# Antibody Fv variants against ModE

The target was the DNA-binding transcriptional regulator ModE from Euryarchaeota.

Target sequence: MEHLPNFKMWLEDKEKRYILGKGTADLLLKIKELRSISEAANYYSISYAHAWRKIRAIEKSSGQEIISRTRGGKGGGHSELTPFGEKILSEYLRTKEALEKCIKNL

Starting Fv, numbered sequentially along its heavy (H:) and light (L:) chains: VH: QVQLQESGPGLVKPSQTLSLTCSFSGFSLSTDGNGVGWIRQPSGKGLEWLAHIIYNDWDFYNPSLKSRLTISKDTSKNQVSLKITSVTAADTAVYFCARMDLELFAFDSWGQGTLVTVSS VL: DIQMTQSTSSLSASVGDRVTITCRASQSISNELNWYQQKPGKAVKLLIYWGSSLQSGVPSRFSGSGSGTDYTLTISSLQQEDFATYFCQQSYSLPFTFGQGTKLEIK

In silico complex, binder last:
Amino acid sequence: MEHLPNFKMWLEDKEKRYILGKGTADLLLKIKELRSISEAANYYSISYAHAWRKIRAIEKSSGQEIISRTRGGKGGGHSELTPFGEKILSEYLRTKEALEKCIKNL
Amino acid sequence: QVQLQESGPGLVKPSQTLSLTCSFSGFSLSTDGNGVGWIRQPSGKGLEWLAHIIYNDWDFYNPSLKSRLTISKDTSKNQVSLKITSVTAADTAVYFCARMDLELFAFDSWGQGTLVTVSS
Amino acid sequence: DIQMTQSTSSLSASVGDRVTITCRASQSISNELNWYQQKPGKAVKLLIYWGSSLQSGVPSRFSGSGSGTDYTLTISSLQQEDFATYFCQQSYSLPFTFGQGTKLEIK
């Protein structure tokens, strides 16, 4: 039976504070797709409160918002990533892709 | 000393818009971790969450009424407003506002409620 | 939507009794469950959050327990001021939903 390698990764700031890992990166991608925190949480079978706490933790540690709400008409607005949210998600995905290629070439 | 108080019209005719105001003290909606929600209770029935709004202007609505609801805040006045359009007798209820603690995700302080009757 | 069911709408009990009120969710809610007390003419009061954590200022005779779909509120020795209606509420997903309430009455 052959074993296959895998990895775990996360982003930190220069002060070694946790910024973004797999679970929250997946959540941000789904929020971007669905434009709704609640629907994204439902997709991953996690509570709305849990999804909200994940987002707030990043915003507190980074000092910047990662999700904002567009002003909507009737029925409220939509959730979307801020420029900072897009930046950290992009950094995470780019690094993940590089690591996947590295493992593939073993 | 968190306190909340609802005010409303008492009587509203069908098809009109119901406007409610929550005046509060002892916390601020500009402060991280706070929200204000609206919950209603028809006579002899259970509680129904309608909407809430939090410190960074995010608003959330019950899908069953979403197209009829608008929640807004005036942070300088410590007030939150709820509007319900096109009311019917089914909207007759006691309306409560409450502070939502965003760490607990619970309504930890409530107003006394205000009765709104929809009648011709 | 998550339905919250309090199968008992009314309970009769005497001062000093141990009382248990139950609440069932239509799906697992991972302890995102709150308990409230409602008395006529008074503001609704939060008793328990996160299924079992006691809110500040609430007497220790109140306790919450349960997990998954099944939750209980217990009053270990009923006092005169505890006669009220009790509601559970889930905060697991929007819309937030409440049980129908359990009215605790003097026997």

Nothing was measured in a lab: the structures were predicted, and each effect was judged by a computed score.

## The light-chain loops and CDR-H3

L:E32Y decreased predicted affinity relative to the starting design. In CDR-L1, L:E32 had rested against target S47 and formed a salt bridge with target R53. The mutant could not be placed reliably on the target, so its contacts were unknown, but a bulky ring may fit this spot poorly.

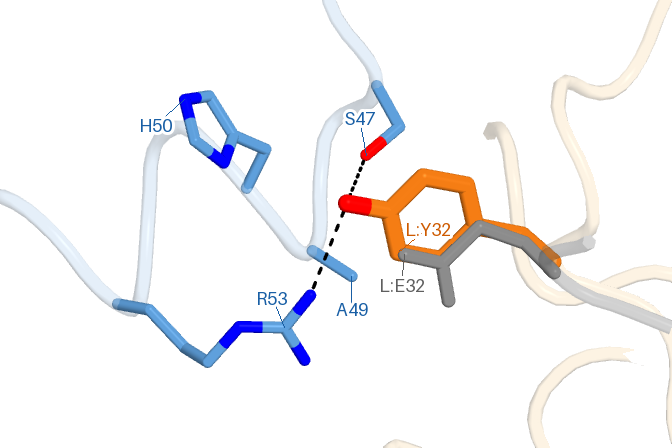
L:E32Y beside target S47, A49, H50 and R53, with the old side chain gray, the new one orange and target residues blue. Throughout, dashed lines are the polar contacts of just the one model drawn; some don't hold up in repeat predictions, and the text doesn't count them.

With H:F105Y + L:L94I, the modelled interface deteriorated. H:F105 in CDR-H3 had packed against target Y48, A49 and W52, while L:L94 in CDR-L3 also met Y48. No dependable pose emerged. An added hydroxyl or a relocated branch could disturb close packing around these aromatic rings, though neither mutation was tested alone.

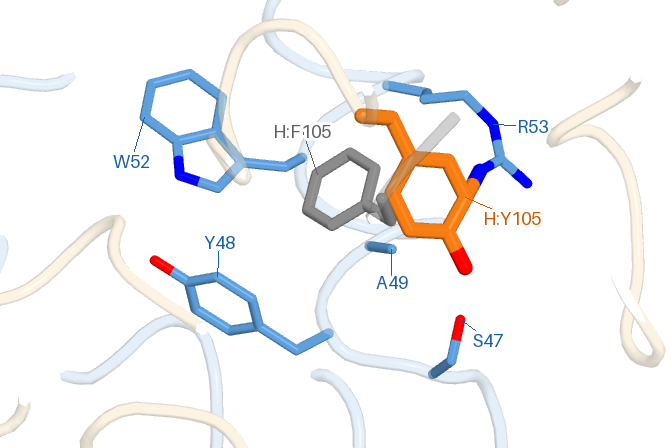
H:F105Y with target Y48, A49 and W52.

H:E103Q + L:Y92T was inferior by the score, leaving the starting design in place. H:E103 in CDR-H3 had formed a salt bridge with target R56. L:Y92 in CDR-L3 had lain along target I46 and S47, hydrogen bonding to the backbones of S45 and Y48. The mutant's placement was uncertain; losing the charge, the ring or both may have been responsible.

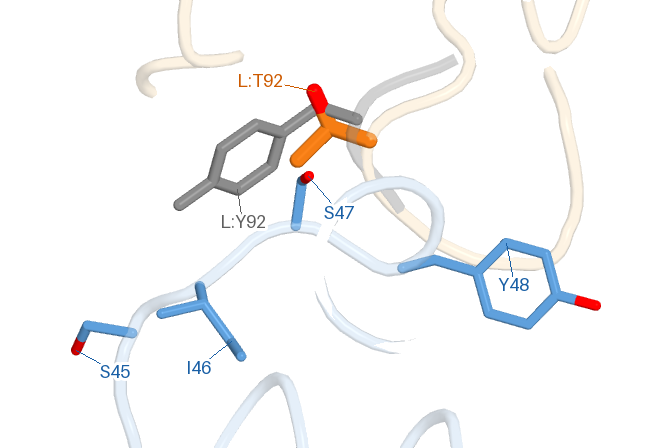
L:Y92T alongside target S45, I46, S47 and Y48.

L:S91V increased predicted affinity and was carried forward. The CDR-L3 serine had only grazed target A49, and valine made no consistent target contact. Elsewhere, H:Y55 gained packing against target W52. The benefit may have been indirect, with the branched, nonpolar side chain settling the loops, but the contacts did not establish this.

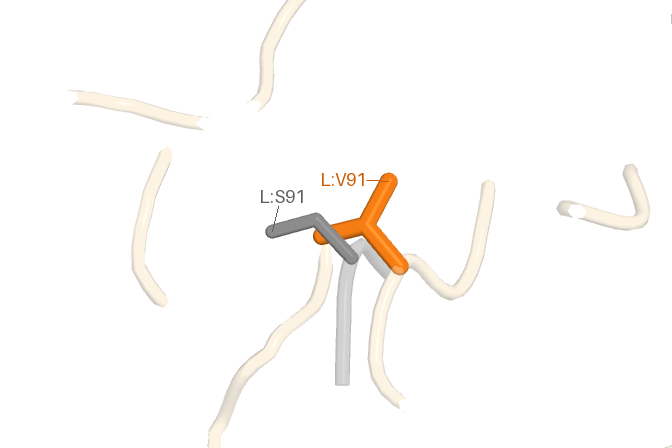
L:S91V, with no target residue near enough to be drawn.

## CDR-H2 and CDR-H1

H:F60N left predicted binding about level with the best design so far and was not kept. This CDR-H2 position exchanged ring packing against target Y48 for a hydrogen bond to the same residue. Tyrosine offers both a ring and a hydroxyl, so one kind of contact plausibly compensated for the other.

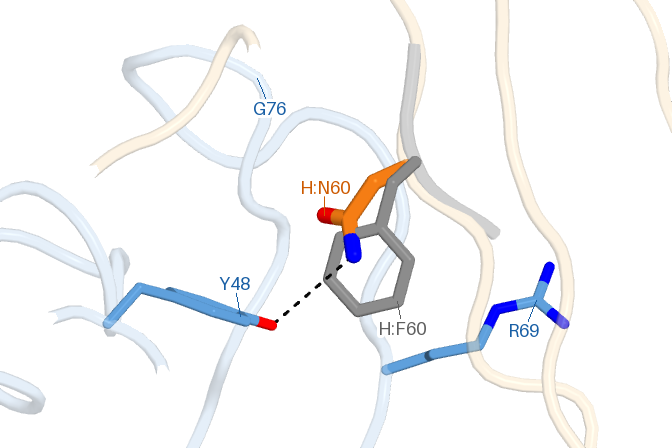
H:F60N near target Y48, R69 and G76.

Predicted binding was far weaker with H:I54M + H:D59E. In CDR-H2, H:I54 had leaned on target W52, and H:D59 had made a backbone hydrogen bond to target R69. Both replacements kept their chemical class but reached farther. Without a trustworthy pose, the large loss could not be traced to particular contacts.

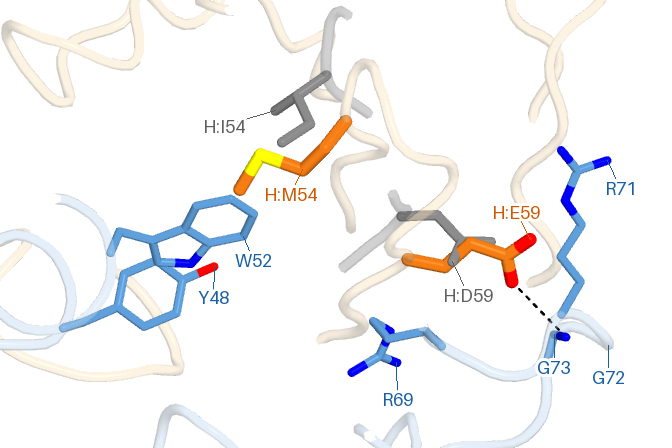
H:I54M + H:D59E with target Y48, W52, R69 and R71.

H:D59E alone decreased predicted affinity, though less than the pair had. The backbone hydrogen bond to target R69 survived, so the contacts left the decline unexplained. Because the charge was unchanged, glutamate's extra length or flexibility may have suited this target loop less well.

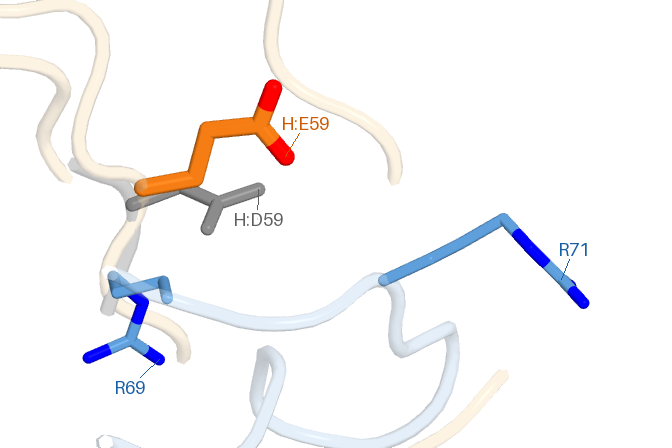
H:D59E next to target R69 and R71.

H:D32P + H:D59E was inferior by the score to the best design so far. In CDR-H1, proline reduced a salt bridge with target R56 to a glancing contact, while H:E59 formed a salt bridge with target R69 in place of the backbone hydrogen bond. H:D57 gained a backbone hydrogen bond to that arginine, and H:E103 paired with target K60. H:Y55 traded packing on target W52 for a hydrogen bond to target E59, and L:Y92 lost its bond to the target S45 backbone. New polar contacts thus did not guarantee a better prediction.

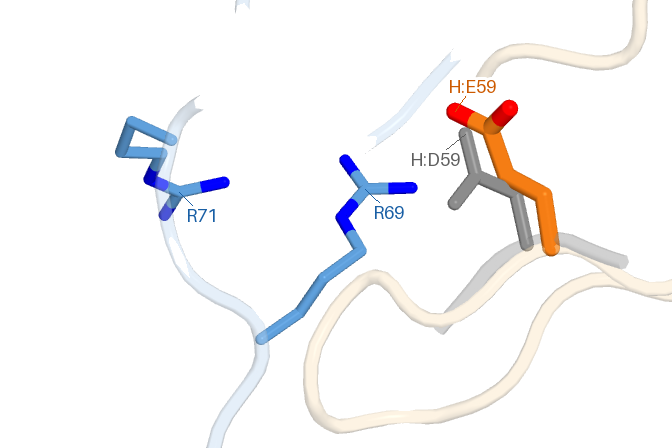
The H:D59E mutation of this pair, with target R69 and R71.

H:N56L made no appreciable difference to the modelled interface and was set aside. The CDR-H2 asparagine had lacked a steady target partner, whereas leucine reached target W52. Nonpolar packing generally suits tryptophan, and the contacts did not reveal why it brought no gain here.

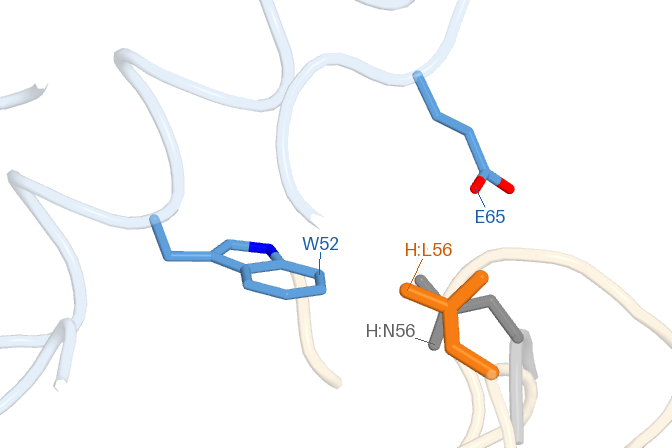
H:N56L near target W52 and E65.

With H:D32P + H:I54M, the modelled interface improved, and both mutations joined L:S91V in the best design so far. Proline gave up the salt bridge to target R56 and only brushed target R56, E59 and E65; methionine maintained the packing against target W52. The binder also shifted. H:H52 now packed against and hydrogen bonded to target Y48, and H:Y55 bonded to target E59. In exchange, H:W58 lost its packing on target W52, L:E32 its packing on target S47, and H:D59 its backbone bond to target R69.

A stiffer CDR-H1 and a flexible methionine may together have allowed a better fit, but neither could be credited separately. Each had previously appeared in an inferior mutant containing H:D59E, showing how a poor pair can include a usable mutation.

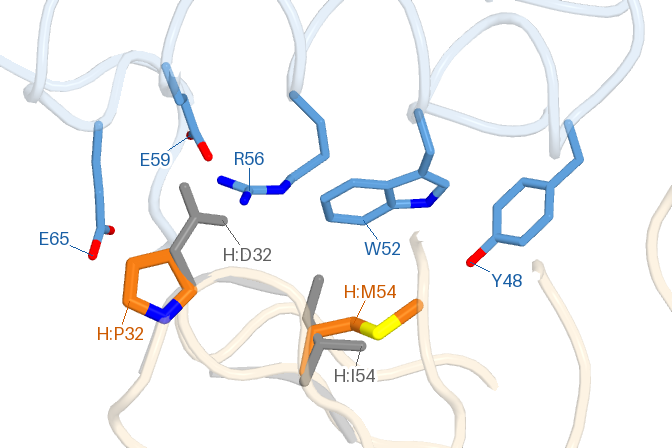
H:D32P + H:I54M with target Y48, W52, R56, E59 and E65, the earlier binder overlaid on this mutant's pose.

H:D59T + H:F60Y sharply decreased predicted affinity. In the shifted pose, H:D59 had formed a salt bridge with target R69, and H:F60 had nestled among target I37, Y48 and W52. Threonine merely packed against the arginine, and tyrosine held no stable target contact. The missing charge, a poorly accommodated hydroxyl or both could account for the drop.

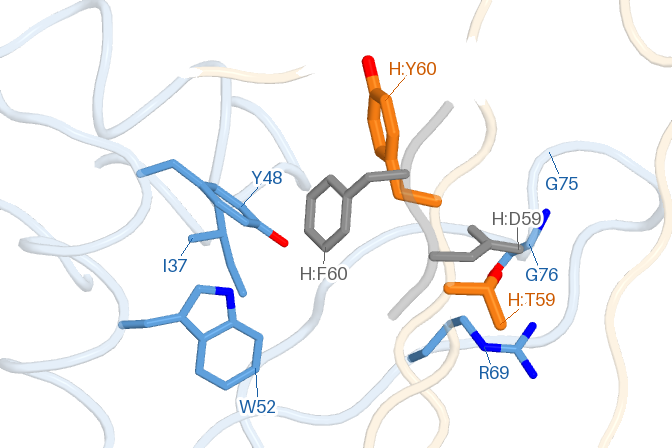
H:D59T + H:F60Y among target I37, Y48, W52 and R69.

## CDR-L1 and CDR-H2

L:E32R made predicted binding much weaker. In the best design so far, the glutamate had hydrogen bonded to target S47; the mutant had no reliable placement. Arginine is long and positively charged, so crowding and repulsion near target R53 were plausible causes.

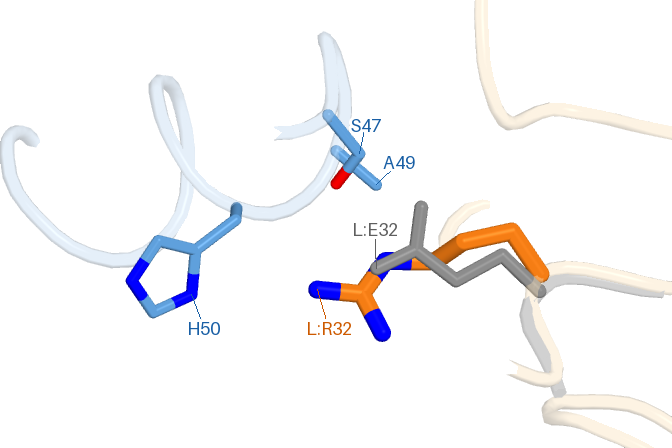
L:E32R superimposed on the earlier design's pose, beside target S47, A49 and H50.

H:F60D was superior by the score and was carried forward. Phenylalanine's contacts with target I37, Y48 and W52 gave way to an aspartate that both packed against and hydrogen bonded to Y48. H:W58 regained target W52, and H:D59 recovered its backbone bond to target R69. Asparagine had also bonded to target Y48 without benefit, so that bond alone was an unlikely explanation. Aspartate's charge may have mattered, or a small side chain may have been more useful in the shifted pose.

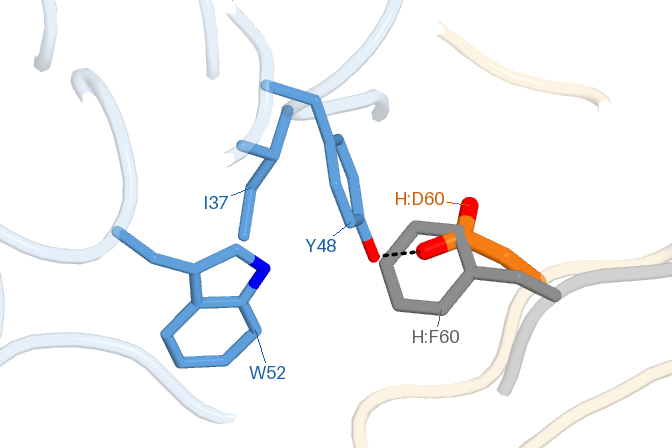
H:F60D with target I37, Y48 and W52.

The modelled interface deteriorated with H:Y55F. This CDR-H2 tyrosine had contacted target W52, R56, E59 and E65 and hydrogen bonded to E59. Phenylalanine retained only the packing against target R56 and E65. Since the mutation removed just the hydroxyl, its bond to the target glutamate probably helped hold the ring in position.

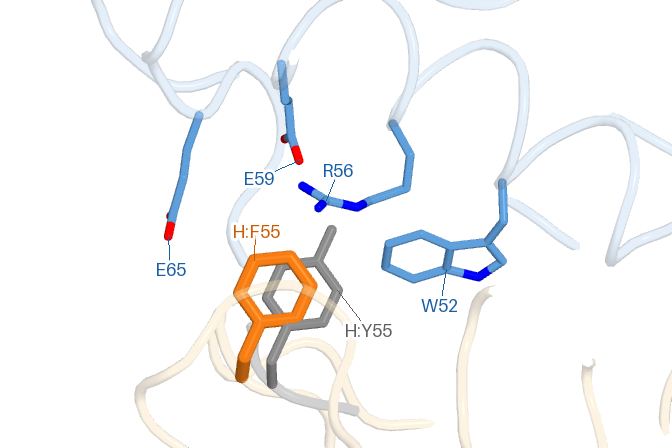
H:Y55F beside target W52, R56, E59 and E65.

L:E32T left predicted affinity essentially unchanged and was not adopted. Glutamate's hydrogen bond to target S47 and salt bridge with target R53 were replaced by packing against target A49. That alanine also gained packing from L:W50 and a backbone hydrogen bond with L:V91. Farther away, H:E103 gained packing against target K60, while H:D60 lost its packing on target Y48. The salt bridge therefore appeared replaceable when a compact residue let neighbours make other contacts.

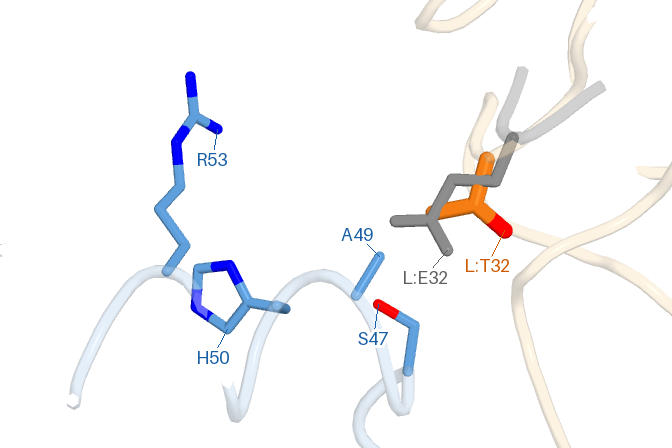
L:E32T near target S47, A49, H50 and R53.

## The whole interface

The best design overall carried H:D32P + H:I54M + H:F60D + L:S91V. It was far superior to the start by the score, and its interface was predicted with confidence.

Final sequence: VH: QVQLQESGPGLVKPSQTLSLTCSFSGFSLSTPGNGVGWIRQPSGKGLEWLAHIMYNDWDDYNPSLKSRLTISKDTSKNQVSLKITSVTAADTAVYFCARMDLELFAFDSWGQGTLVTVSS VL: DIQMTQSTSSLSASVGDRVTITCRASQSISNELNWYQQKPGKAVKLLIYWGSSLQSGVPSRFSGSGSGTDYTLTISSLQQEDFATYFCQQVYSLPFTFGQGTKLEIK

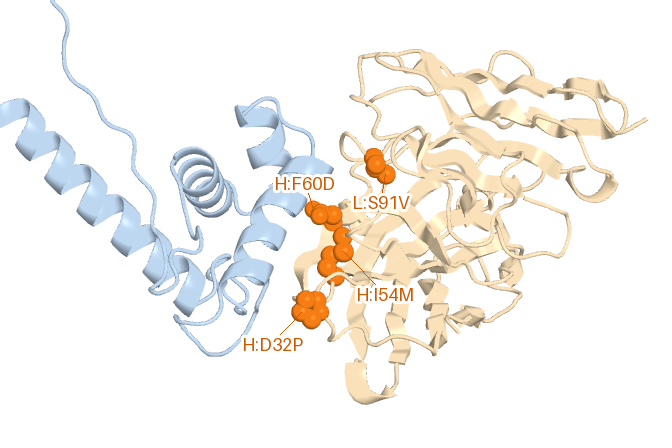
The final complex, with the target pale blue, the binder pale orange and the side chains that differ from the start as orange spheres.

The predictions favored a binder that surrounded target Y48 and W52 with mostly aromatic and nonpolar side chains. H:F105 touched both; H:M54, H:Y55, H:W58 and H:L102 covered the tryptophan, while L:L94 and L:F96 met the tyrosine. H:H52, H:D60 and the L:Y92 backbone supplied hydrogen bonds to target Y48, and the large ring of H:W58 extended to target I37 and the I67 to R69 loop. Around this core, acidic residues met basic ones: H:D59 with target R69, H:E103 with target K60, and L:E32 with target R53.

The favored choices were a hydroxyl-bearing ring at H:55, short acids at H:59 and H:60, valine at L:91, and proline at H:32 together with methionine at H:54. L:32 accepted glutamate or threonine. The predictions argued against tyrosine or arginine at L:32, a longer acid at H:59 and removal of the H:Y55 hydroxyl. They also disfavored H:F105Y + L:L94I, H:E103Q + L:Y92T and H:D59T + H:F60Y, although those mutations were assessed only as pairs.